# Fitting a minibinder to a DinB family protein

The target, a DinB family protein from a Candidatus Bathyarchaeota archaeon, offers a mostly helical site where oily and aromatic side chains lie among charged ones. A binder has to cover the oily surface without stranding polar groups away from water.

Target sequence: MSGKVSLMKRFAEIAFERFDEAMKNISKEEVDWQPMEEANSIRWILTHLSQQWNVGIPRILKGDPEFKPEGWPADYVGRSCSFEKLMDDLKNGKNAVLRGLEELDPAELEAEIPLWGGTRKREYGLLIYLSEIYHHEGQIAYLRGAIRRRRQTDEHFPT

Starting minibinder, 80 residues: HSFEDFEFDKEDFELLIELFLDTLKQMIKDGFDKSSIEYAFDIFKLFFADQEEEMLEIIKKNEELKEAYEAIKKYLKRKN

Structure prediction before any mutation:
Amino acid sequence: MSGKVSLMKRFAEIAFERFDEAMKNISKEEVDWQPMEEANSIRWILTHLSQQWNVGIPRILKGDPEFKPEGWPADYVGRSCSFEKLMDDLKNGKNAVLRGLEELDPAELEAEIPLWGGTRKREYGLLIYLSEIYHHEGQIAYLRGAIRRRRQTDEHFPT
Amino acid sequence: HSFEDFEFDKEDFELLIELFLDTLKQMIKDGFDKSSIEYAFDIFKLFFADQEEEMLEIIKKNEELKEAYEAIKKYLKRKN
């Protein structure tokens, strides 16, 4: 039986592959592009994902609700870091998630851990956070399409 | 690397269906908003898209899975 660990790992791999495709050739300008009003920028989405990958998922994998990387800021999501720092954080977070899943024992998936003000099975928390990757890669792809359409209009007016 | 390239043996397939349905039921109990639950359900359907008929046959033959699947569908169809 390949088991639930094999499923969880494959689910994560596909999610990251889709994310990497959505991010292909992304630029600082695109990341910082501010949609009108209160719509979330790609930067906000990426910062949110980075927090999930570097802190949220590792807490679930370890069963340690207090875990965070050395030096991780308490206000990470509210910060404005460099484009390069954000890309590095995403890369490190992705690698941490994939390594943690590779090392996971099948029995540990059904173990109950402290999560969201109660106790939940580890597999429940993992599936929810990994699903967030799919959601946000779709949002990123949508926003990049919107940027491309506006750039084409601005450049090609009326060229 | 789409979902359509993902293959399951039969015993793993039933476990995966159960895992996704249990997750959706727990999201409802935990008070996730409806759009988040609908979104997760859509990913579940996409994940099994190439084997949808086999998935539905497994669900149909297992009363507990069938009840869960129908309850989730009914919940998502409500106007609240």
């Amino acid at each position: 039986m390949s088991g639930k660990v094999s499923l969880m790992k494959r689910f994560a791999e596909i999610a990251f592959e889709r994310f990497d495709e959505a991010m292909k050739n992304i630029s600082k300008e695109e990341v910082d592009w501010q949609p009108m009003e209160e719509a979330n920028s790609i930067r906000w989405i990426l910062t949110h994902l980075s927090q999930q990958w570097n802190v949220g998922i590792p807490r679930i994998l370890k069963g340690d609700p207090e875990f965070k990387p050395e030096g991780w800021p308490a206000d990470y999501v509210g910060r404005s870091c460099s484009f390069e720092k954000l890309m590095d954080d995403l890369k490190n977070g992705k690698n941490a998630v994939l390594r943690g899943l590779e090392e996971l024992d099948p029995a540990e998936l059904e173990a109950e851990i402290p999560l969201w003000g109660g106790t939940r099975k580890r597999e429940y928390g993992l599936l929810i956070y990994l699903s967030e990757i799919y959601h946000h890669e779709g949002q990123i792809a949508y926003l990049r399409g919107a940027i491309r359409r506006r750039r084409q209009t601005d450049e090609h007016f009326p060229t | 690397h789409s979902f359509e390239d993902f293959e399951f043996d039969k015993e793993d397939f039933e476990l995966l269906i159960e895992l996704f349905l249990d997750t959706l039921k727990q999201m409802i109990k935990d008070g996730f908003d409806k759009s988040s639950i609908e979104y997760a359900f859509d990913i579940f359907k996409l994940f099994f898209a190439d084997q949808e008929e086999e998935m539905l046959e497994i669900i149909k033959k297992n009363e507990e899975l069938k009840e869960a699947y129908e309850a989730i569908k009914k919940y998502l169809k409500r106007k609240n």

All structures and binding changes here were predicted by a computational model, not measured. Each round mutated the current lead, initially the starting design, and was judged against it.

## Round 1: L19I

L19I was predicted to be detrimental to binding. The binder's L19, in helix 1, had rested against target E123 and L127, and the variant gave no reliable pose. Isoleucine is equally oily but branches nearer the backbone, so shape or helix preference probably mattered.

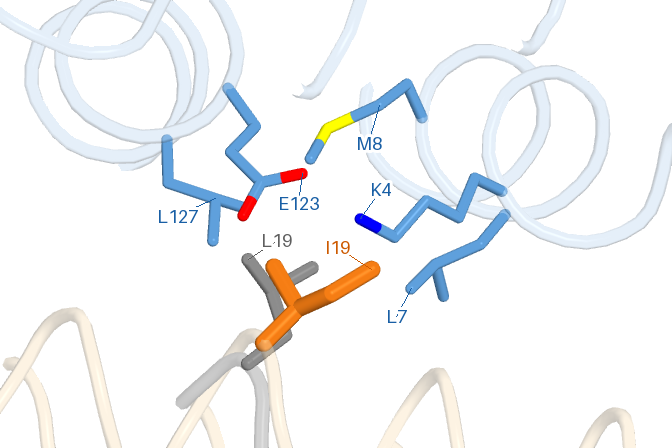
L19I near target E123 and L127, with the old side chain gray, the new one orange and target residues blue. Here and below, any dashes link polar atoms that lie close in one sampled model; the text counts only contacts that most of the models share.

## Round 2: F3Y+F6I+D30E

Scoring placed F3Y+F6I+D30E below the current lead. In the binder's opening loop, F3 had touched target I14 and Y134, and F6 target R10. In helix 1, D30 had formed a salt bridge with target R120 and a hydrogen bond to Y124. A longer acid might misalign those bonds, but no dependable pose emerged to separate the mutations.

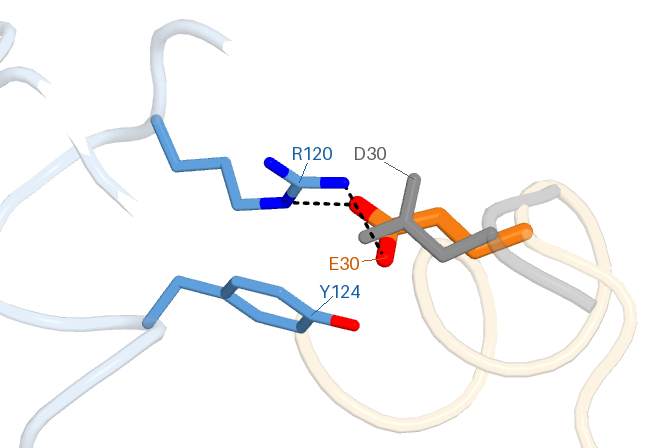
D30E beside target R120 and Y124.

## Round 3: H1R

The H1R mutation left predicted affinity about unchanged, and was not kept. The binder's terminal histidine had hydrogen-bonded to target E17, whereas arginine lay against target E21. The original bond therefore seemed replaceable.

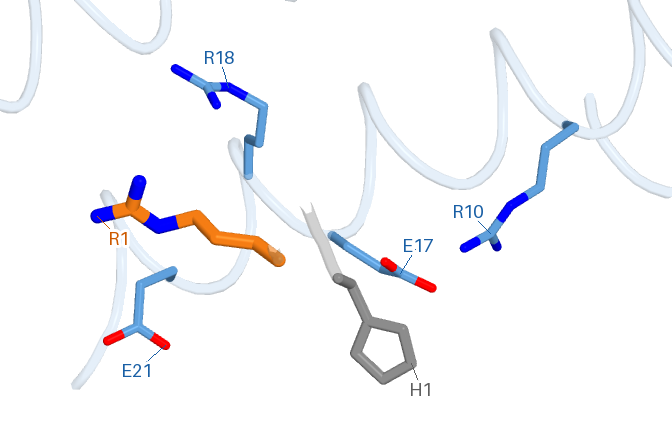
H1R near target E17 and E21.

## Round 4: F6Y+F20H

With F6Y+F20H, the binder was expected to bind worse. Its Y6 still touched target R10, reached I14 and hydrogen-bonded to E17. In helix 1, H20 retained phenylalanine's contacts with target F11 and L127. These contacts did not explain the decline.

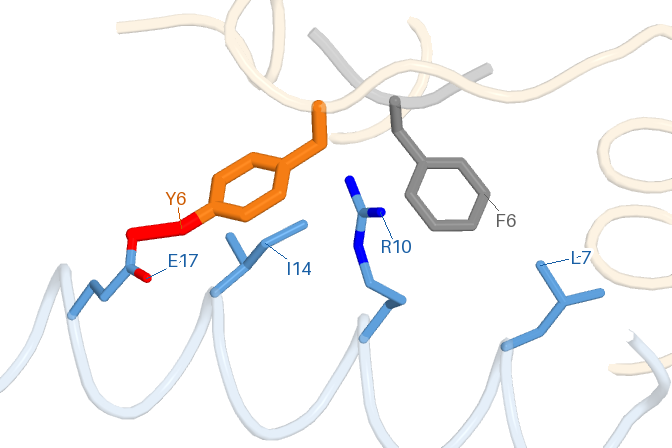
F6Y among target R10, I14 and E17.

## Round 5: H1S+Q26E

For modelled binding, H1S+Q26E was strongly detrimental, and the pose became uncertain. The binder lost the histidine that had bonded to target E17, while Q26, lying against target Y124 from helix 1, became an acid. Charge beside that ring may have been costly, though it was not tested alone.

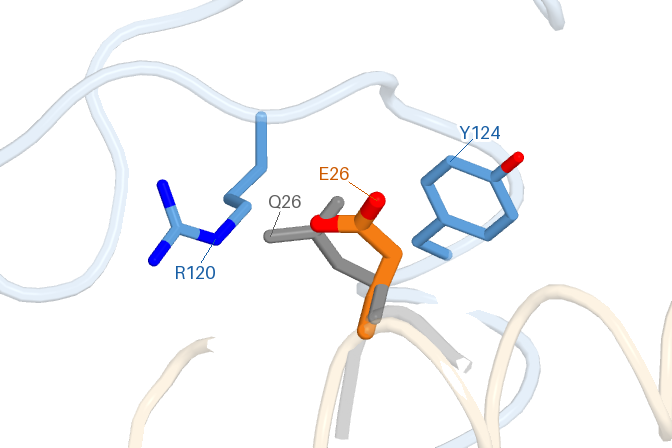
Q26E near target R120 and Y124.

## Round 6: F32L+Y39Q

F32L+Y39Q scored far below the current lead, with no trustworthy pose. The binder's loop residue F32 had covered target I128, and Y39 in helix 2 had touched and hydrogen-bonded to target H135. Both replacements were smaller, perhaps leaving too little nonpolar contact.

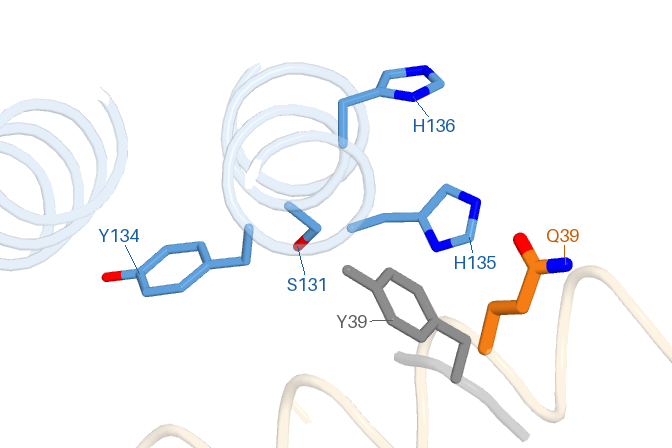
Y39Q near target Y134 and H135.

## Round 7: L16R+Y39Q

L16R+Y39Q severely compromised predicted affinity, and the model could not place the binder confidently. In helix 1, its L16 had met target L7, an oily partner ill suited to a charge. A second setback involving Y39Q cast suspicion on glutamine beside target H135 without isolating it.

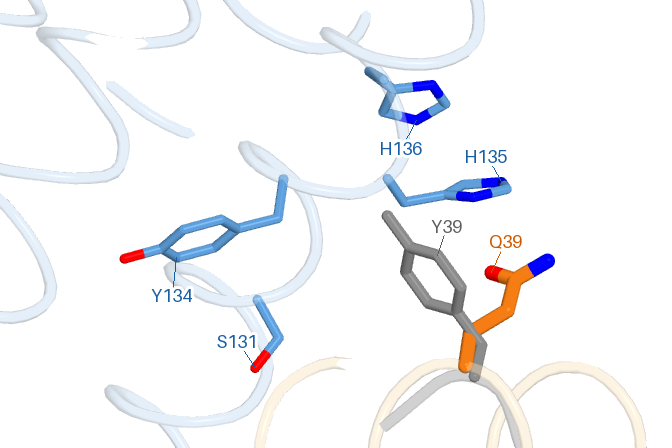
Y39Q near target H135, with the variant laid onto the earlier design's pose.

## Round 8: F6W+F47Y

As for F6W+F47Y, predicted binding ended up much worse, without a credible pose. The binder's F6 had leaned on target R10, and F47 in helix 2 on target F11 and I14. Either a bulkier ring or a hydroxyl on that oily patch could have been responsible.

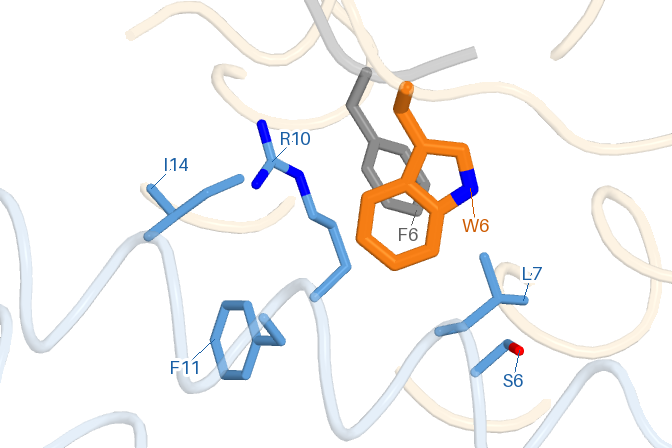
F6W near target L7, R10 and I14.

## Round 9: L16A+T23L

L16A+T23L was computed to be highly detrimental, leaving the pose unresolved. Within binder helix 1, it shrank the side chain facing target L7 and enlarged the one facing target Y124 and L127. A gap, crowding or both were plausible.

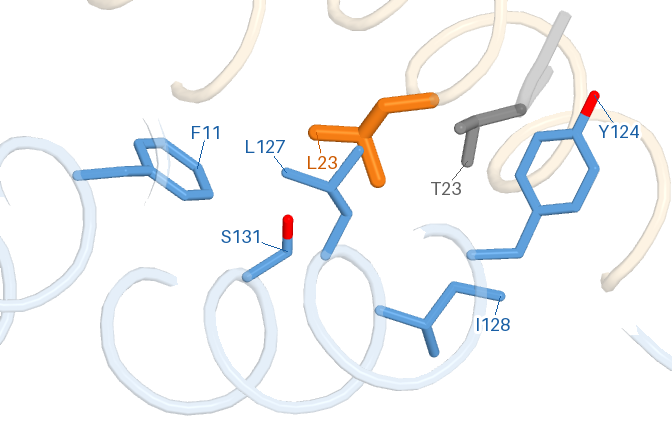
T23L among target Y124, L127 and I128.

## Round 10: H1S+E14K+Y39M

Scoring put H1S+E14K+Y39M above the current lead, and all three mutations were carried forward. The binder's S1 gave up the bond to target E17, and position 14 in helix 1 made no lasting contact before or after. M39 stayed against target H135 without tyrosine's hydrogen bond. Flexible, nonpolar methionine may have fitted better, but the credit belonged to the set.

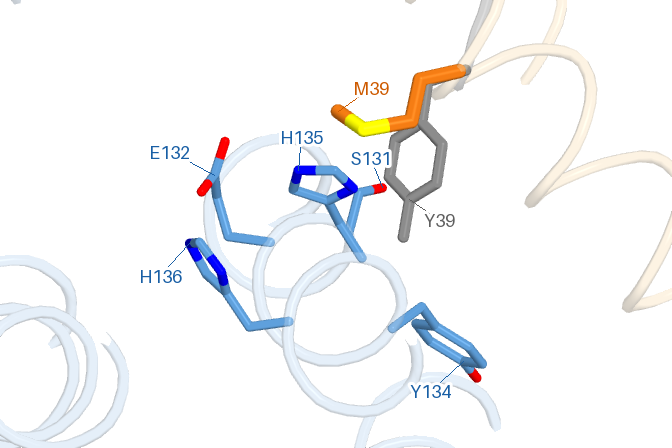
Y39M near target S131, E132 and H135.

## Round 11: F20E+M39F

F20E+M39F sharply reduced predicted affinity and yielded no convincing pose. Binder position 20, which had faced target F11 and L127, now carried a charge that would be expensive to bury. A rigid ring replacing methionine beside target H135 may also have contributed.

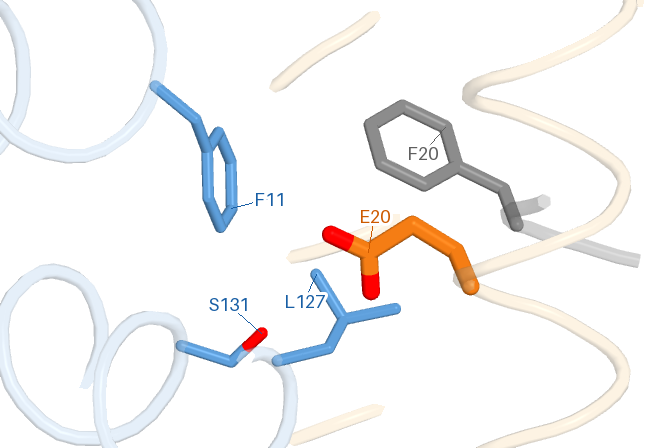
F20E near target F11 and L127.

## Round 12: I43T

With I43T, the binder was predicted to bind far better, and this became the current lead. In helix 2, I43 had touched target F11, S131, Y134 and H135. Threonine kept all but H135 and hydrogen-bonded to the backbone of S131. Its similar branching probably preserved the fit while its hydroxyl found a partner.

Elsewhere, binder F8 reached target I14, binder D9 bonded to the backbone of target M1, and binder E11 also touched M1. Binder F32 left target I128.

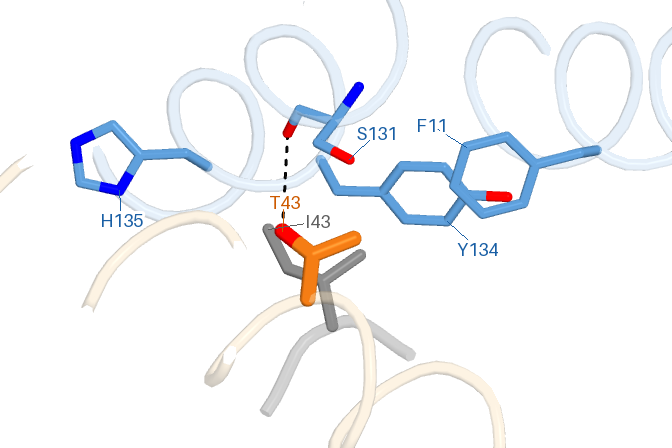
I43T among target F11, S131, Y134 and H135.

## Round 13: E7L+F20M

For predicted binding, E7L+F20M was very detrimental. Binder loop position 7, previously without a stable contact, only grazed target R10. M20 kept target F11 but lost L127, suggesting that a ring spanned them better. The previous round's gains at target M1 and I14 vanished, although binder D30 and F32 regained packing against target Y124 and I128, respectively.

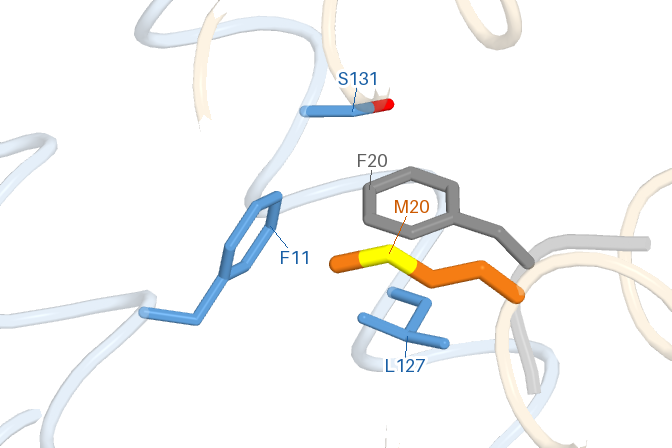
F20M near target F11 and L127.

## Round 14: D12Q

D12Q scored below the current lead. In binder helix 1, D12 had hydrogen-bonded to the backbone of target S2 and touched S2 and L7. Glutamine merely brushed target S6 and L7, and the binder also lost its M1 contacts and F6's contact with target R10. The short acid probably helped secure the target's N-terminus.

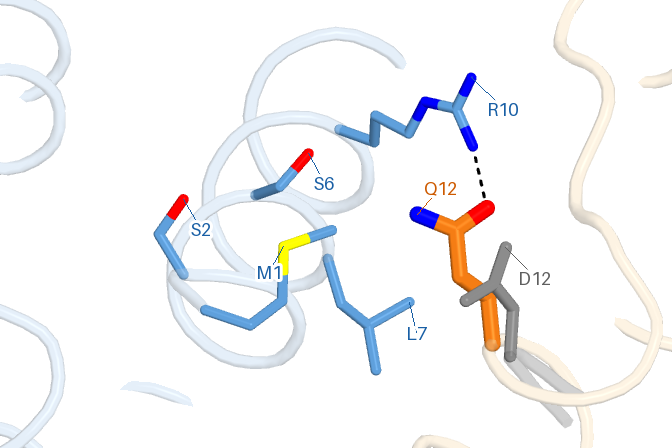
D12Q near target M1, S2, S6 and L7.

## Round 15: D12M+L16F+D30Q

D12M+L16F+D30Q greatly weakened modelled affinity, and no reliable pose remained. Methionine could not reproduce the binder's bond to target S2, phenylalanine added bulk beside target L7, and glutamine lacked the charge to pair with target R120. Any of these could have mattered.

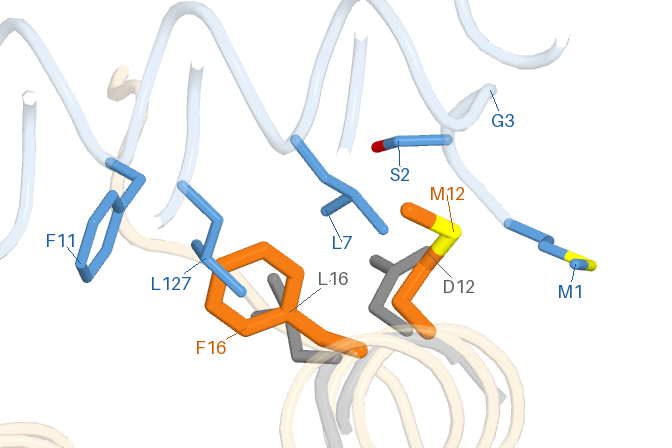
D12M+L16F near target S2 and L7, with the variant laid onto the earlier design's pose.

## Round 16: F8W+D30Y

As for F8W+D30Y, the binder was expected to bind much worse, and it docked differently. Its loop position 8 moved from target L7, R10 and I14 to H135 and G138. Position 30 left target R120 and Y124 for G3, K4 and L7. The larger side chains apparently did not suit the original arrangement together.

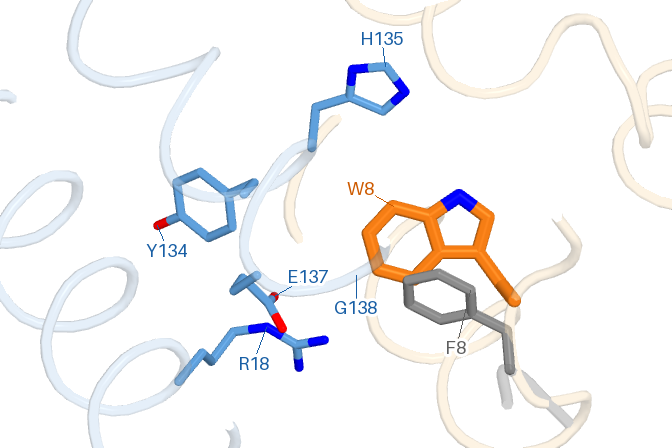
F8W near target H135 and G138, with the old binder laid onto the new pose.

## Round 17: S36K+A40V

S36K+A40V was predicted to be beneficial, and both mutations were kept. Neither position in binder helix 2 had made steady contact. Now K36 formed a salt bridge with target E132, and V40 lightly touched target S131. Binder M27 gained a backbone hydrogen bond to target Y124, while binder F3 left target I14. The charge pair was a plausible cause, though never isolated.

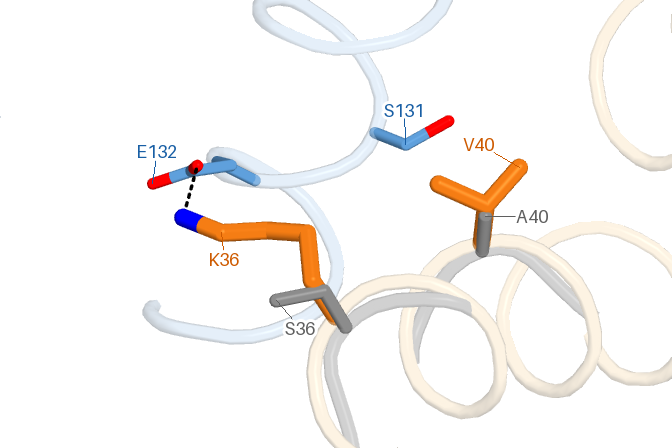
S36K+A40V beside target S131 and E132.

## Round 18: K10Q+F20H+E63P

Scoring placed K10Q+F20H+E63P level with the current lead, which was retained. Binder positions 10 (helix 1) and 63 (helix 4) had no persistent target contact before or after. H20 again touched target F11 and L127, though binder M27 lost its backbone bond. A more polar ring was thus tolerated in this combination, so round 4's decline could not simply be blamed on F20H.

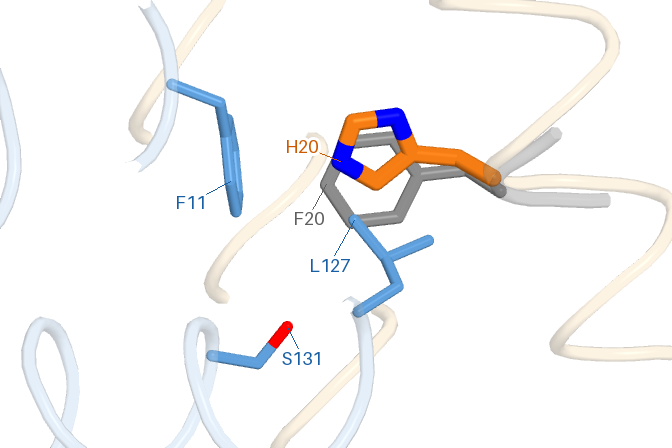
F20H near target F11 and L127.

## The resulting design

The best design came from round 17 and carried H1S+E14K+S36K+Y39M+A40V+I43T. It was predicted to bind far better than the start, with a confidently modelled interface.

Final sequence: SSFEDFEFDKEDFKLLIELFLDTLKQMIKDGFDKSKIEMVFDTFKLFFADQEEEMLEIIKKNEELKEAYEAIKKYLKRKN

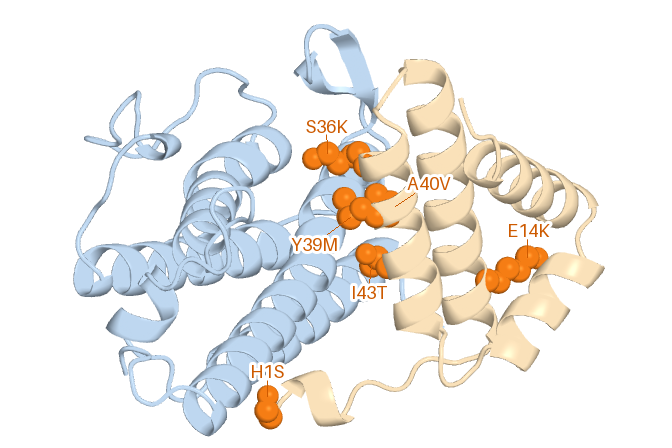
The final complex, with the target pale blue, the binder pale orange and side chains that differ from the start as orange spheres.

## What this target wants from a binder

The predictions favored a closely fitted, largely nonpolar core. Binder L16 covered target L7, while L19, T23, M27 and F32 lined the patch around target Y124, L127 and I128. Binder rings at 20 and 47 met target F11, and F3, F6 and F8 gathered around target R10.

They also favored well-placed polar groups, most clearly binder T43 at the backbone of target S131 and D12 at that of S2. The best design also paired binder D30 with target R120 and K36 with E132, and set M39 against target H135, though those contributions were not isolated.

The predictions argued against isoleucine at binder position 19 and glutamine at 12. More tentatively, since the mutations came in groups, they disfavored charge at 16, 20 or 26, tryptophan at 6 or 8, glutamine at 39 and replacing the aspartate at 30.